# Mutational analysis of a minibinder against dihydroxyacetone kinase

The target was the C-terminal domain of dihydroxyacetone kinase from Oceanospirillales.

Target sequence: MKILSTMDITGMLESAAAHVMSSIQELNELDTQIGDGDHGTTMKRVMSSLCKTLETDTENDTKTLLDSIGWNIMSQDGGSAGMLMGMFFSGLAKGIEPDQTAEERMSAMLKHGADALLSGSGAGVGEKTMVDALVPAVSTFEETIKGGGDFLQAMRLSSIAARQGAEDSKKMLPTRGRAKNLKERALGVADPGATSIALIFEGFYHYCEHRGLYD

Starting binder sequence: VSDFDFSDEDFDKRLKKLFEDILKSSADTVDIDEVAEKLKEIFKEFIGENDEHDEMLDDAVKFWKSQDPESLKEALELLLRFARRLYLAYNA

This is the structural model for those sequences.
């Protein structure tokens, strides 16, 4: 298949940023119910940093660009969510190697990005965190490719899995941070971090779906 | 940097102690790579072994070296703030 170019990766990142930025109020509303009420504001800073890096680092190769995105995010004050998102994006850079198909590149990027965020978080699925959307999304991408699906199908199914993970988080009790003290009051509310991951993967898919319009 | 303020938590106290010891012992010749190694030992003490934390601390040193900070104190504060945020993200 075709390669996954710097332009493709940039487009996916810009679409993800747009999806998150359009949902800042939703993210803050979720976080008010089960947290400090600032997750959307934090994600606005994350995505603003990402977009600024894309605008200013126009001559870097893909690996260097992704690494810069992650480290620029981590260099600002963004709390735990900012740190974990920065680890995710810098982790994507570790998946870039020569001579990859689009499927191989995206699979390696997602694996390394998820490994970084998971290790940084220390959380597993079921603990009401970003991990609850991220793990299903990455697992579904990998399984779809292994089952013979193409890149676009894998992106679509991964975005659906990310959103389902965010939905499933409504039924989870938090085990971490101050949200742990809410107990059953947290039920019925999607985790804001998991919702952010869903928005990111939905933005990735949105770009990939419309890419053919520019060929 | 005014943002460098430790809480009363045991981890924050260990970072403050490290910062003070480094500035006291050799302000002109501190090797930031050695600071990263001491940070890894502190992380192991509080969280246990984690290869990703070790890699992130090594990568933070590389990143801040590439930014050519204005002073040793500035570089140290950036690294210690990063380490604190990395620790807090694990417990979040």

None of these binders was made or assayed, and all structures and outcomes are computed predictions.

## 1. D59N

Introducing D59N was predicted to impair engagement with the target severely. Asp59, in the binder's third helix, had rested against target Trp71, but the mutant could not be placed reliably on the target. Asparagine is similar in size to aspartate, so the lost negative charge may have mattered, although the contact with Trp71 did not explain why. The starting design remained the running best.

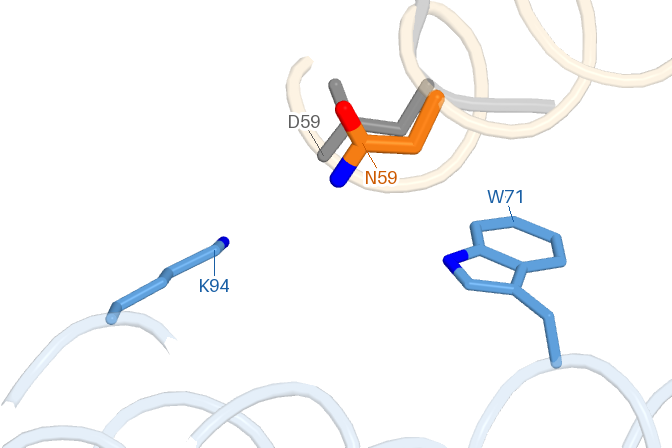
D59N laid onto the earlier pose near target Trp71 and Lys94, with the old side chain gray, the new one orange and target residues blue. Throughout, dashed lines are the polar contacts of just the one model drawn; the text counts only contacts that most of the models share.

## 2. E52T, F63M and F82Y

Versus the running best, the E52T/F63M/F82Y mutant was probably the weaker binder, and it was set aside. In helix 3, Thr52 hydrogen-bonded to target Ser119 but gave up the glutamate's salt bridge with Lys94 and contact with Ala116, while Met63 still met Trp71. In helix 4, Tyr82 retained target Trp71 and Met83 but lost Met74. No single mutation could be blamed.

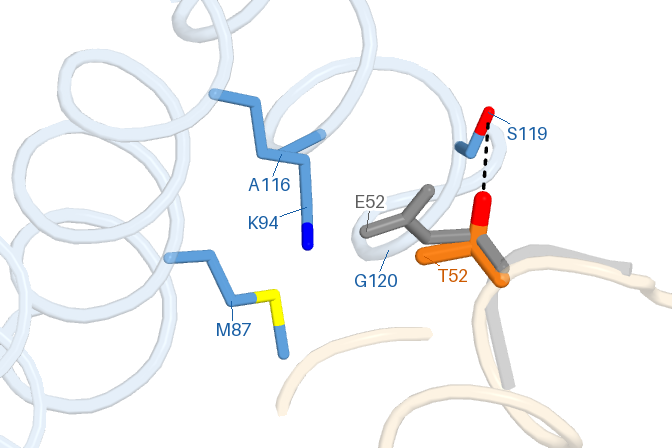
E52T with target Lys94, Ala116 and Ser119.

## 3. E52Q, A60F and F82L

In silico, the affinity of the E52Q/A60F/F82L mutant declined steeply, and it was discarded. No dependable binding mode emerged. Glutamine removed the charge that had paired with target Lys94, phenylalanine added bulk where Ala60 had met target Trp71, and leucine replaced a ring that had touched Trp71, Met74 and Met83. Any of these could have contributed.

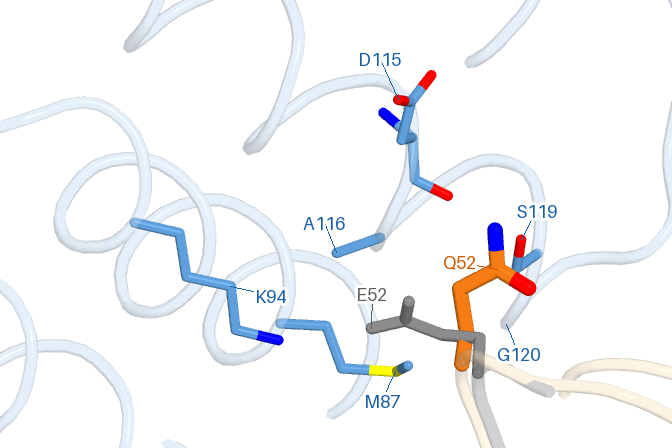
E52Q laid onto the earlier pose near target Lys94, Ala116 and Ser119.

## 4. R85N

Predicted binding strength for R85N was higher than for the running best, and the mutation was carried forward. Arg85, in helix 4, had hydrogen-bonded to the backbone of target Met74 and Gln76. Asn85 kept its contact with Met83 and added Gly79, suggesting that a compact polar residue suited this glycine-rich target loop. Binder Arg81 also reached target Asp77. The gain came despite losses elsewhere, including the salt bridge from binder Glu55 to target Lys94.

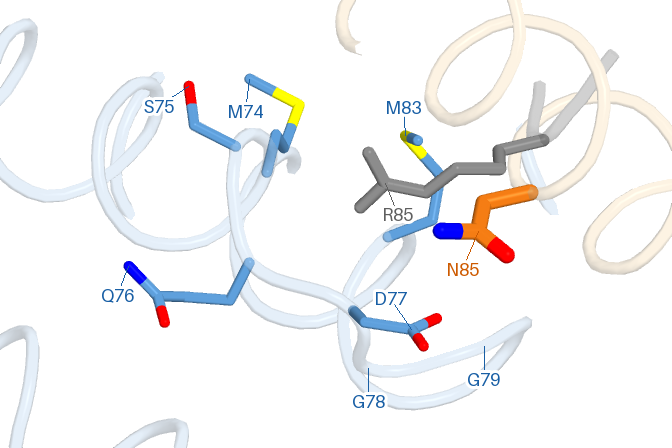
R85N beside target Met74, Gln76, Gly79 and Met83.

## 5. H53N

H53N rendered the binder far less sticky toward the target in the model, and it was not kept. His53, in helix 3, had only grazed target Ser119, yet the mutant's position on the target became uncertain. So slight a contact did not account for so large an effect.

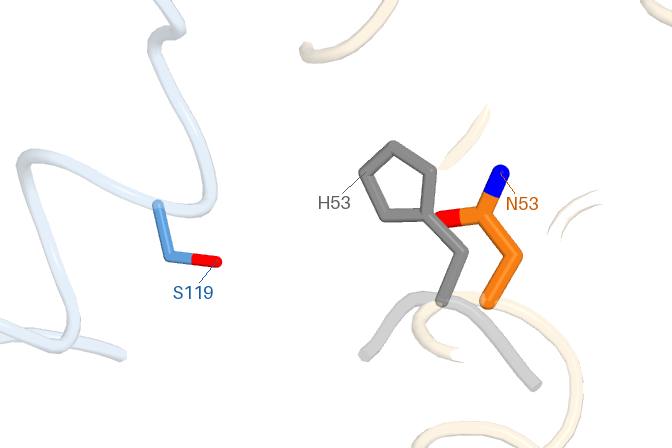
H53N near target Ser119.

## 6. W64H

The W64H mutant was expected to bind about as avidly as the running best. Trp64, in helix 3, had hydrogen-bonded to target Ser75, whereas the smaller histidine only brushed it. That bond apparently contributed little. With no gain from the exchange, tryptophan stayed.

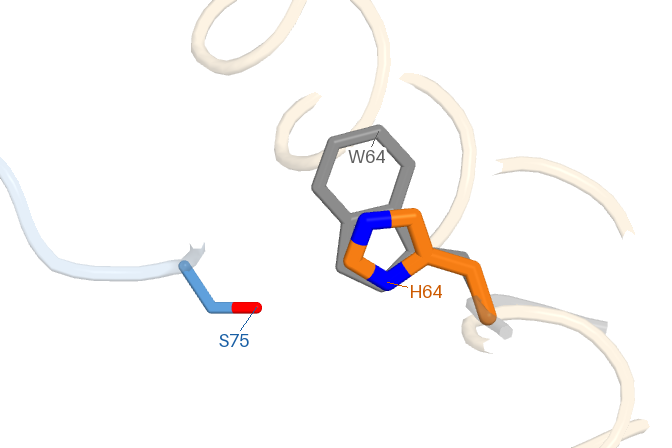
W64H near target Ser75.

## 7. N85V

Giving the binder N85V was predicted to weaken engagement greatly, so asparagine was retained. Asn85 had sat against target Gly79 and Met83, while the valine mutant yielded no credible complex. Valine is branched close to the backbone and has no side-chain hydrogen-bonding group, which may have suited the target loop less well than either asparagine or arginine.

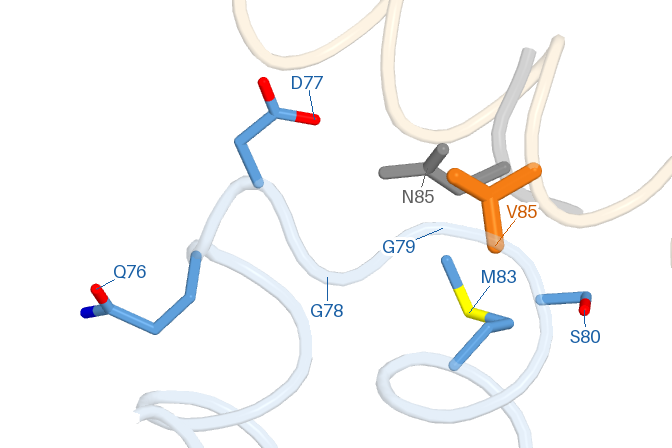
N85V laid onto the earlier pose near target Gln76, Gly79 and Met83.

## 8. A89L

Against the running best, A89L was probably the stronger binder, and it was adopted alongside R85N. Ala89, in helix 4, had touched target Ser80, Met83 and Leu84. Leucine kept these and extended to Met87 and Gly120, presumably filling a largely hydrophobic patch more completely. Binder Phe63 gained target Ser68, and Leu78 and Arg81 gained Ser75, while binder Tyr90 lost its backbone hydrogen bonds to target Gly120 and Arg176.

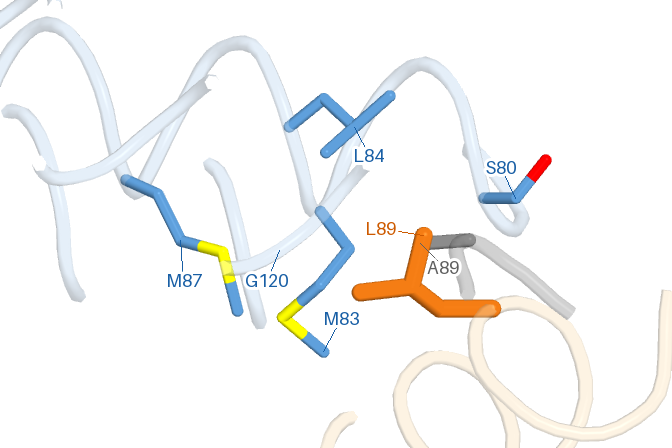
A89L among target Ser80, Met83, Leu84, Met87 and Gly120.

## 9. L15A

The computed affinity of L15A fell relative to the running best, and the mutation was dropped. Neither leucine nor alanine at this helix 1 position made lasting contact with the target. The cause may have lain within the binder, where removing a large hydrophobic side chain could have loosened the fold.

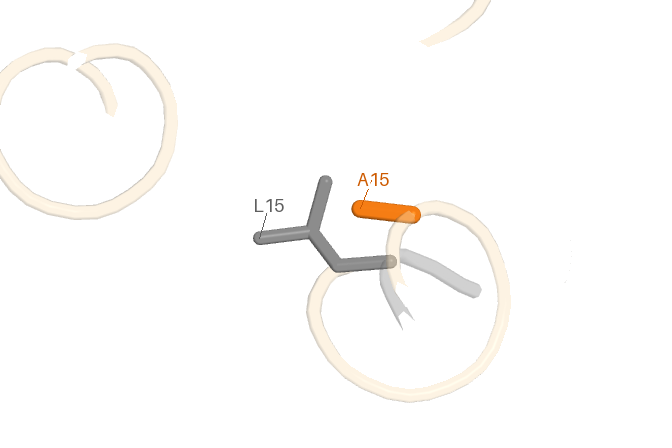
L15A, with no target residue close enough to be drawn.

## 10. L89N

Modelled binding for L89N seemed far weaker than for the running best, so leucine remained. Asn89 hydrogen-bonded to target Ser80 and the backbone of Gly120, but it no longer reached Leu84 or Met87. The new bonds evidently did not compensate. Together with the gain from alanine to leucine, this suggested that the site rewarded nonpolar bulk.

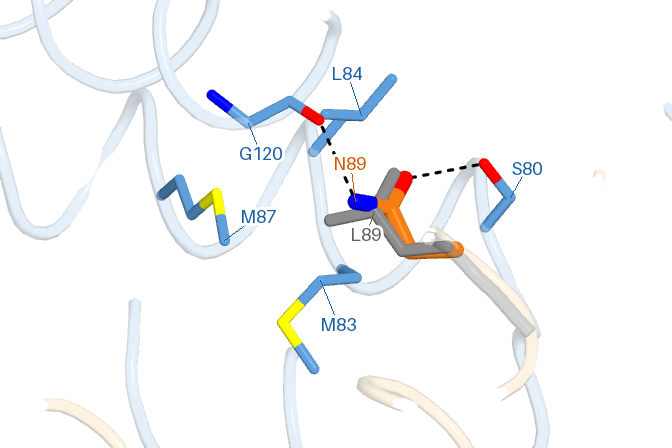
L89N among target Ser80, Met83, Leu84, Met87 and Gly120.

## 11. E52Y, A60G and F82M

Together, E52Y, A60G and F82M lowered the binder's predicted grip on the target, and none was kept. Glu52 by now had no persistent contact, whereas Tyr52 reached target Met87, Ser119 and Gly120. Met82 preserved the phenylalanine's partners, but Gly60 nearly lost target Trp71, and binder Trp64 lost Ser75. Glycine could also have destabilized helix 3, although its effect was not isolated.

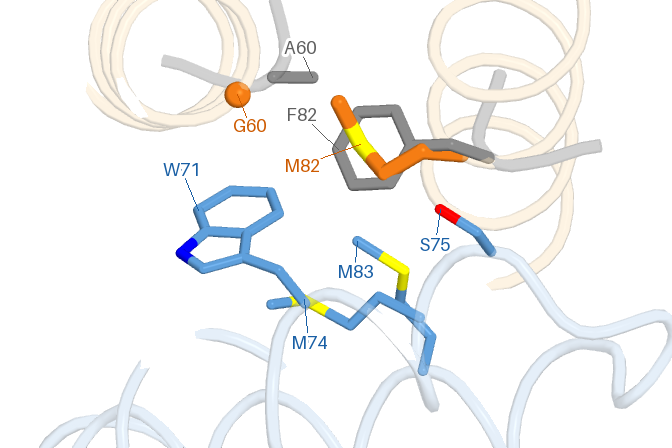
F82M and A60G near target Trp71, Met74, Ser75 and Met83.

## 12. L78K

The L78K mutant was predicted to bind much as the running best did, and it was not adopted. In helix 4, lysine lay against target Ser75 just as leucine had. Its hydrocarbon stem could plausibly supply the same contact while leaving the charge in solvent.

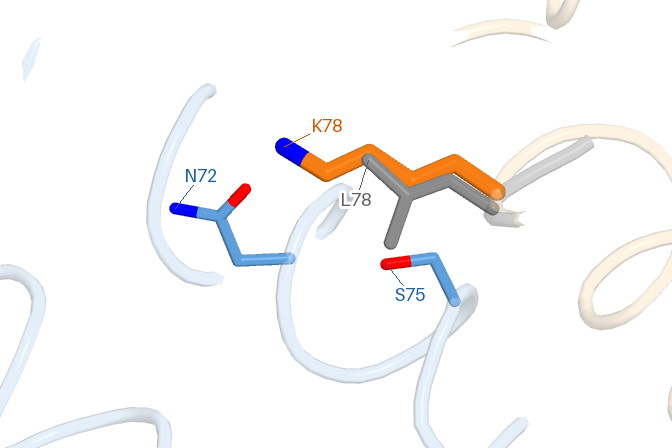
L78K near target Asn72 and Ser75.

## 13. L23I, R81Q and F82M

With L23I, R81Q and F82M, engagement was likely to be preserved, and the running best stood. Position 23, in helix 1, made no stable target contact with either side chain. Gln81 added target Gln76 and Asp77 to the arginine's contact with Ser75, and Met82 again met Trp71, Met74 and Met83. Methionine thus appeared to be a workable hydrophobic substitute, but the broader contact brought no net predicted benefit.

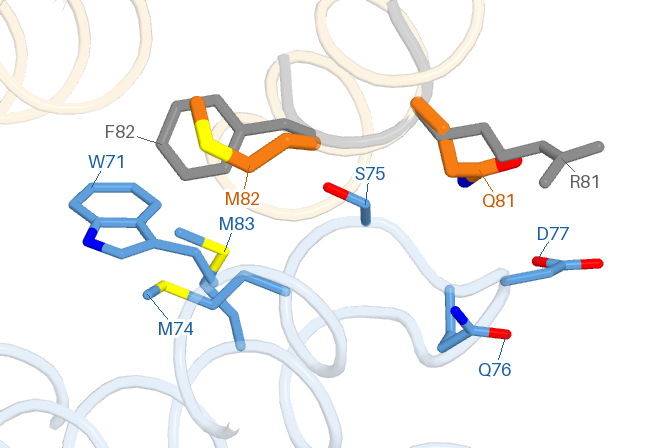
F82M and R81Q near target Trp71, Met74, Gln76, Asp77 and Met83.

## 14. D59E, L78D and R81Y

Compared with the running best, D59E/L78D/R81Y was probably an equally good binder, and it was not carried forward. Glu59 still met target Trp71, Asp78 still met Ser75, and Tyr81 spread from Ser75 to Gln76 and Asp77. Unlike asparagine, glutamate preserved the charge at position 59, consistent with a preference for an acid there.

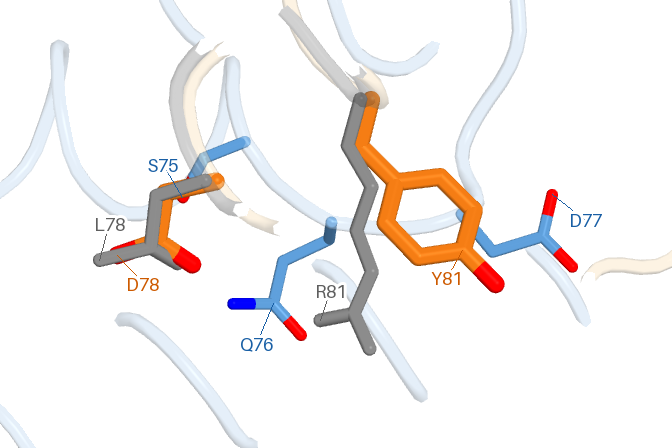
R81Y and L78D beside target Ser75, Gln76 and Asp77.

## 15. L78K, R81Q and L88E

In silico, the affinity of L78K/R81Q/L88E improved, and this mutant became the running best. Lys78 kept target Ser75, and Gln81 again spanned Ser75 to Asp77. In helix 4, Leu88 had only skimmed target Gly79 and Ser80, whereas Glu88 settled against Gly79, and the backbones of Glu88 and Leu89 both hydrogen-bonded to Ser80. L88E was a plausible contributor, since the other mutations had appeared in neutral mutants, but it was never examined alone.

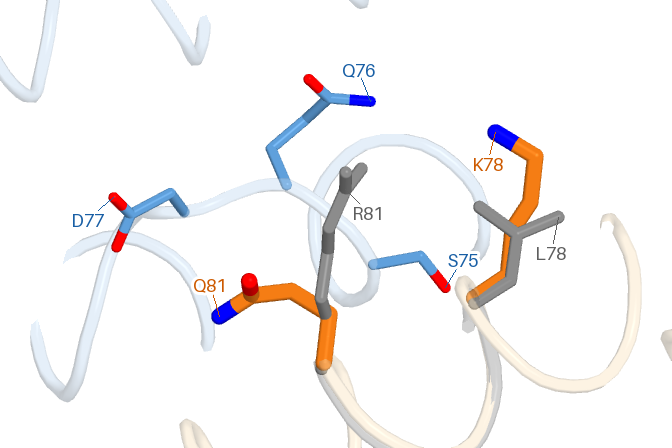
R81Q and L78K beside target Ser75, Gln76 and Asp77.

## 16. N85Y

Binding strength for N85Y was predicted to be far lower than for the running best, and it was rejected. In the running best, Asn85 hydrogen-bonded to the backbone of target Met74, Gln76 and Gly79. Tyr85 traded these bonds for one to Asp77, and binder Lys78 and Gln81 lost their close fit against Ser75. The rigid ring probably could not nestle into the loop as a small amide or a flexible arginine could.

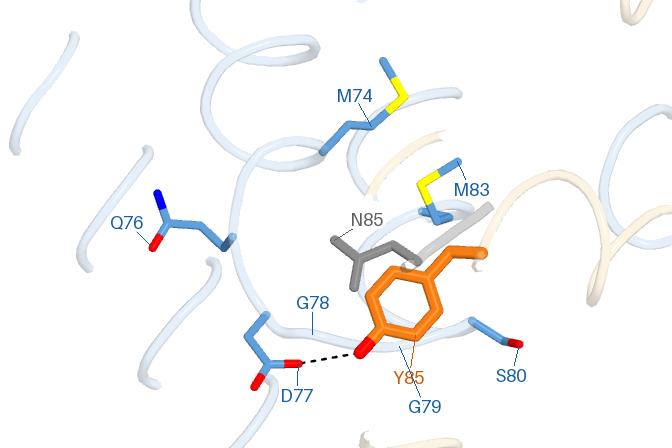
N85Y beside target Met74, Gln76, Asp77, Gly79 and Met83.

## What the target wants from a binder

The best design carried L78K, R81Q, R85N, L88E and A89L, all in helix 4. It was predicted to bind far better than the starting design, with a confidently modelled interface.

Final binder sequence: VSDFDFSDEDFDKRLKKLFEDILKSSADTVDIDEVAEKLKEIFKEFIGENDEHDEMLDDAVKFWKSQDPESLKEALEKLLQFARNLYELYNA

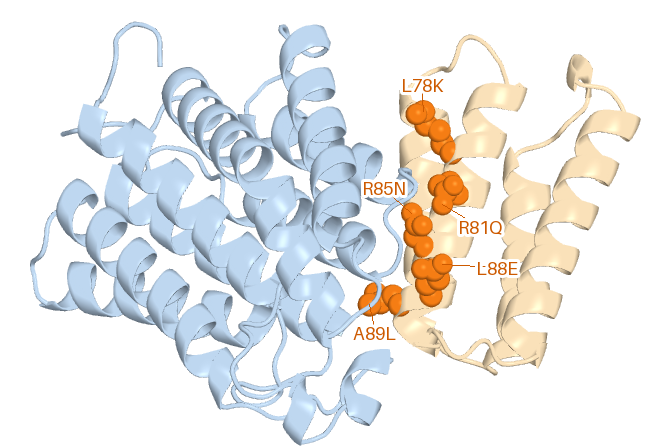
The final complex, with the target pale blue, the binder pale orange and side chains that differ from the start as orange spheres.

The predictions favored a small polar residue, asparagine, at binder position 85, bonding to the target backbone at Met74, Gln76 and Gly79. At position 89 they favored leucine, set against target Leu84 and Met87. Hydrophobic Phe82 covered target Trp71, Met74 and Met83, with methionine apparently tolerated, while binder Asp59, Ala60 and Phe63 also bordered Trp71. Position 59 seemed to prefer an acid. Positions 64, 78 and 81 were more permissive, and Glu88 was favored in combination with Lys78 and Gln81.

The predictions argued against valine or tyrosine at position 85, asparagine at 53, 59 or 89, and shortening Leu15 to alanine. Phenylalanine and glycine at position 60 remained suspect, having appeared only in weaker combined mutants. Overall, the models favored a close polar fit to the target loop, flanked by hydrophobic contact with the neighboring helices.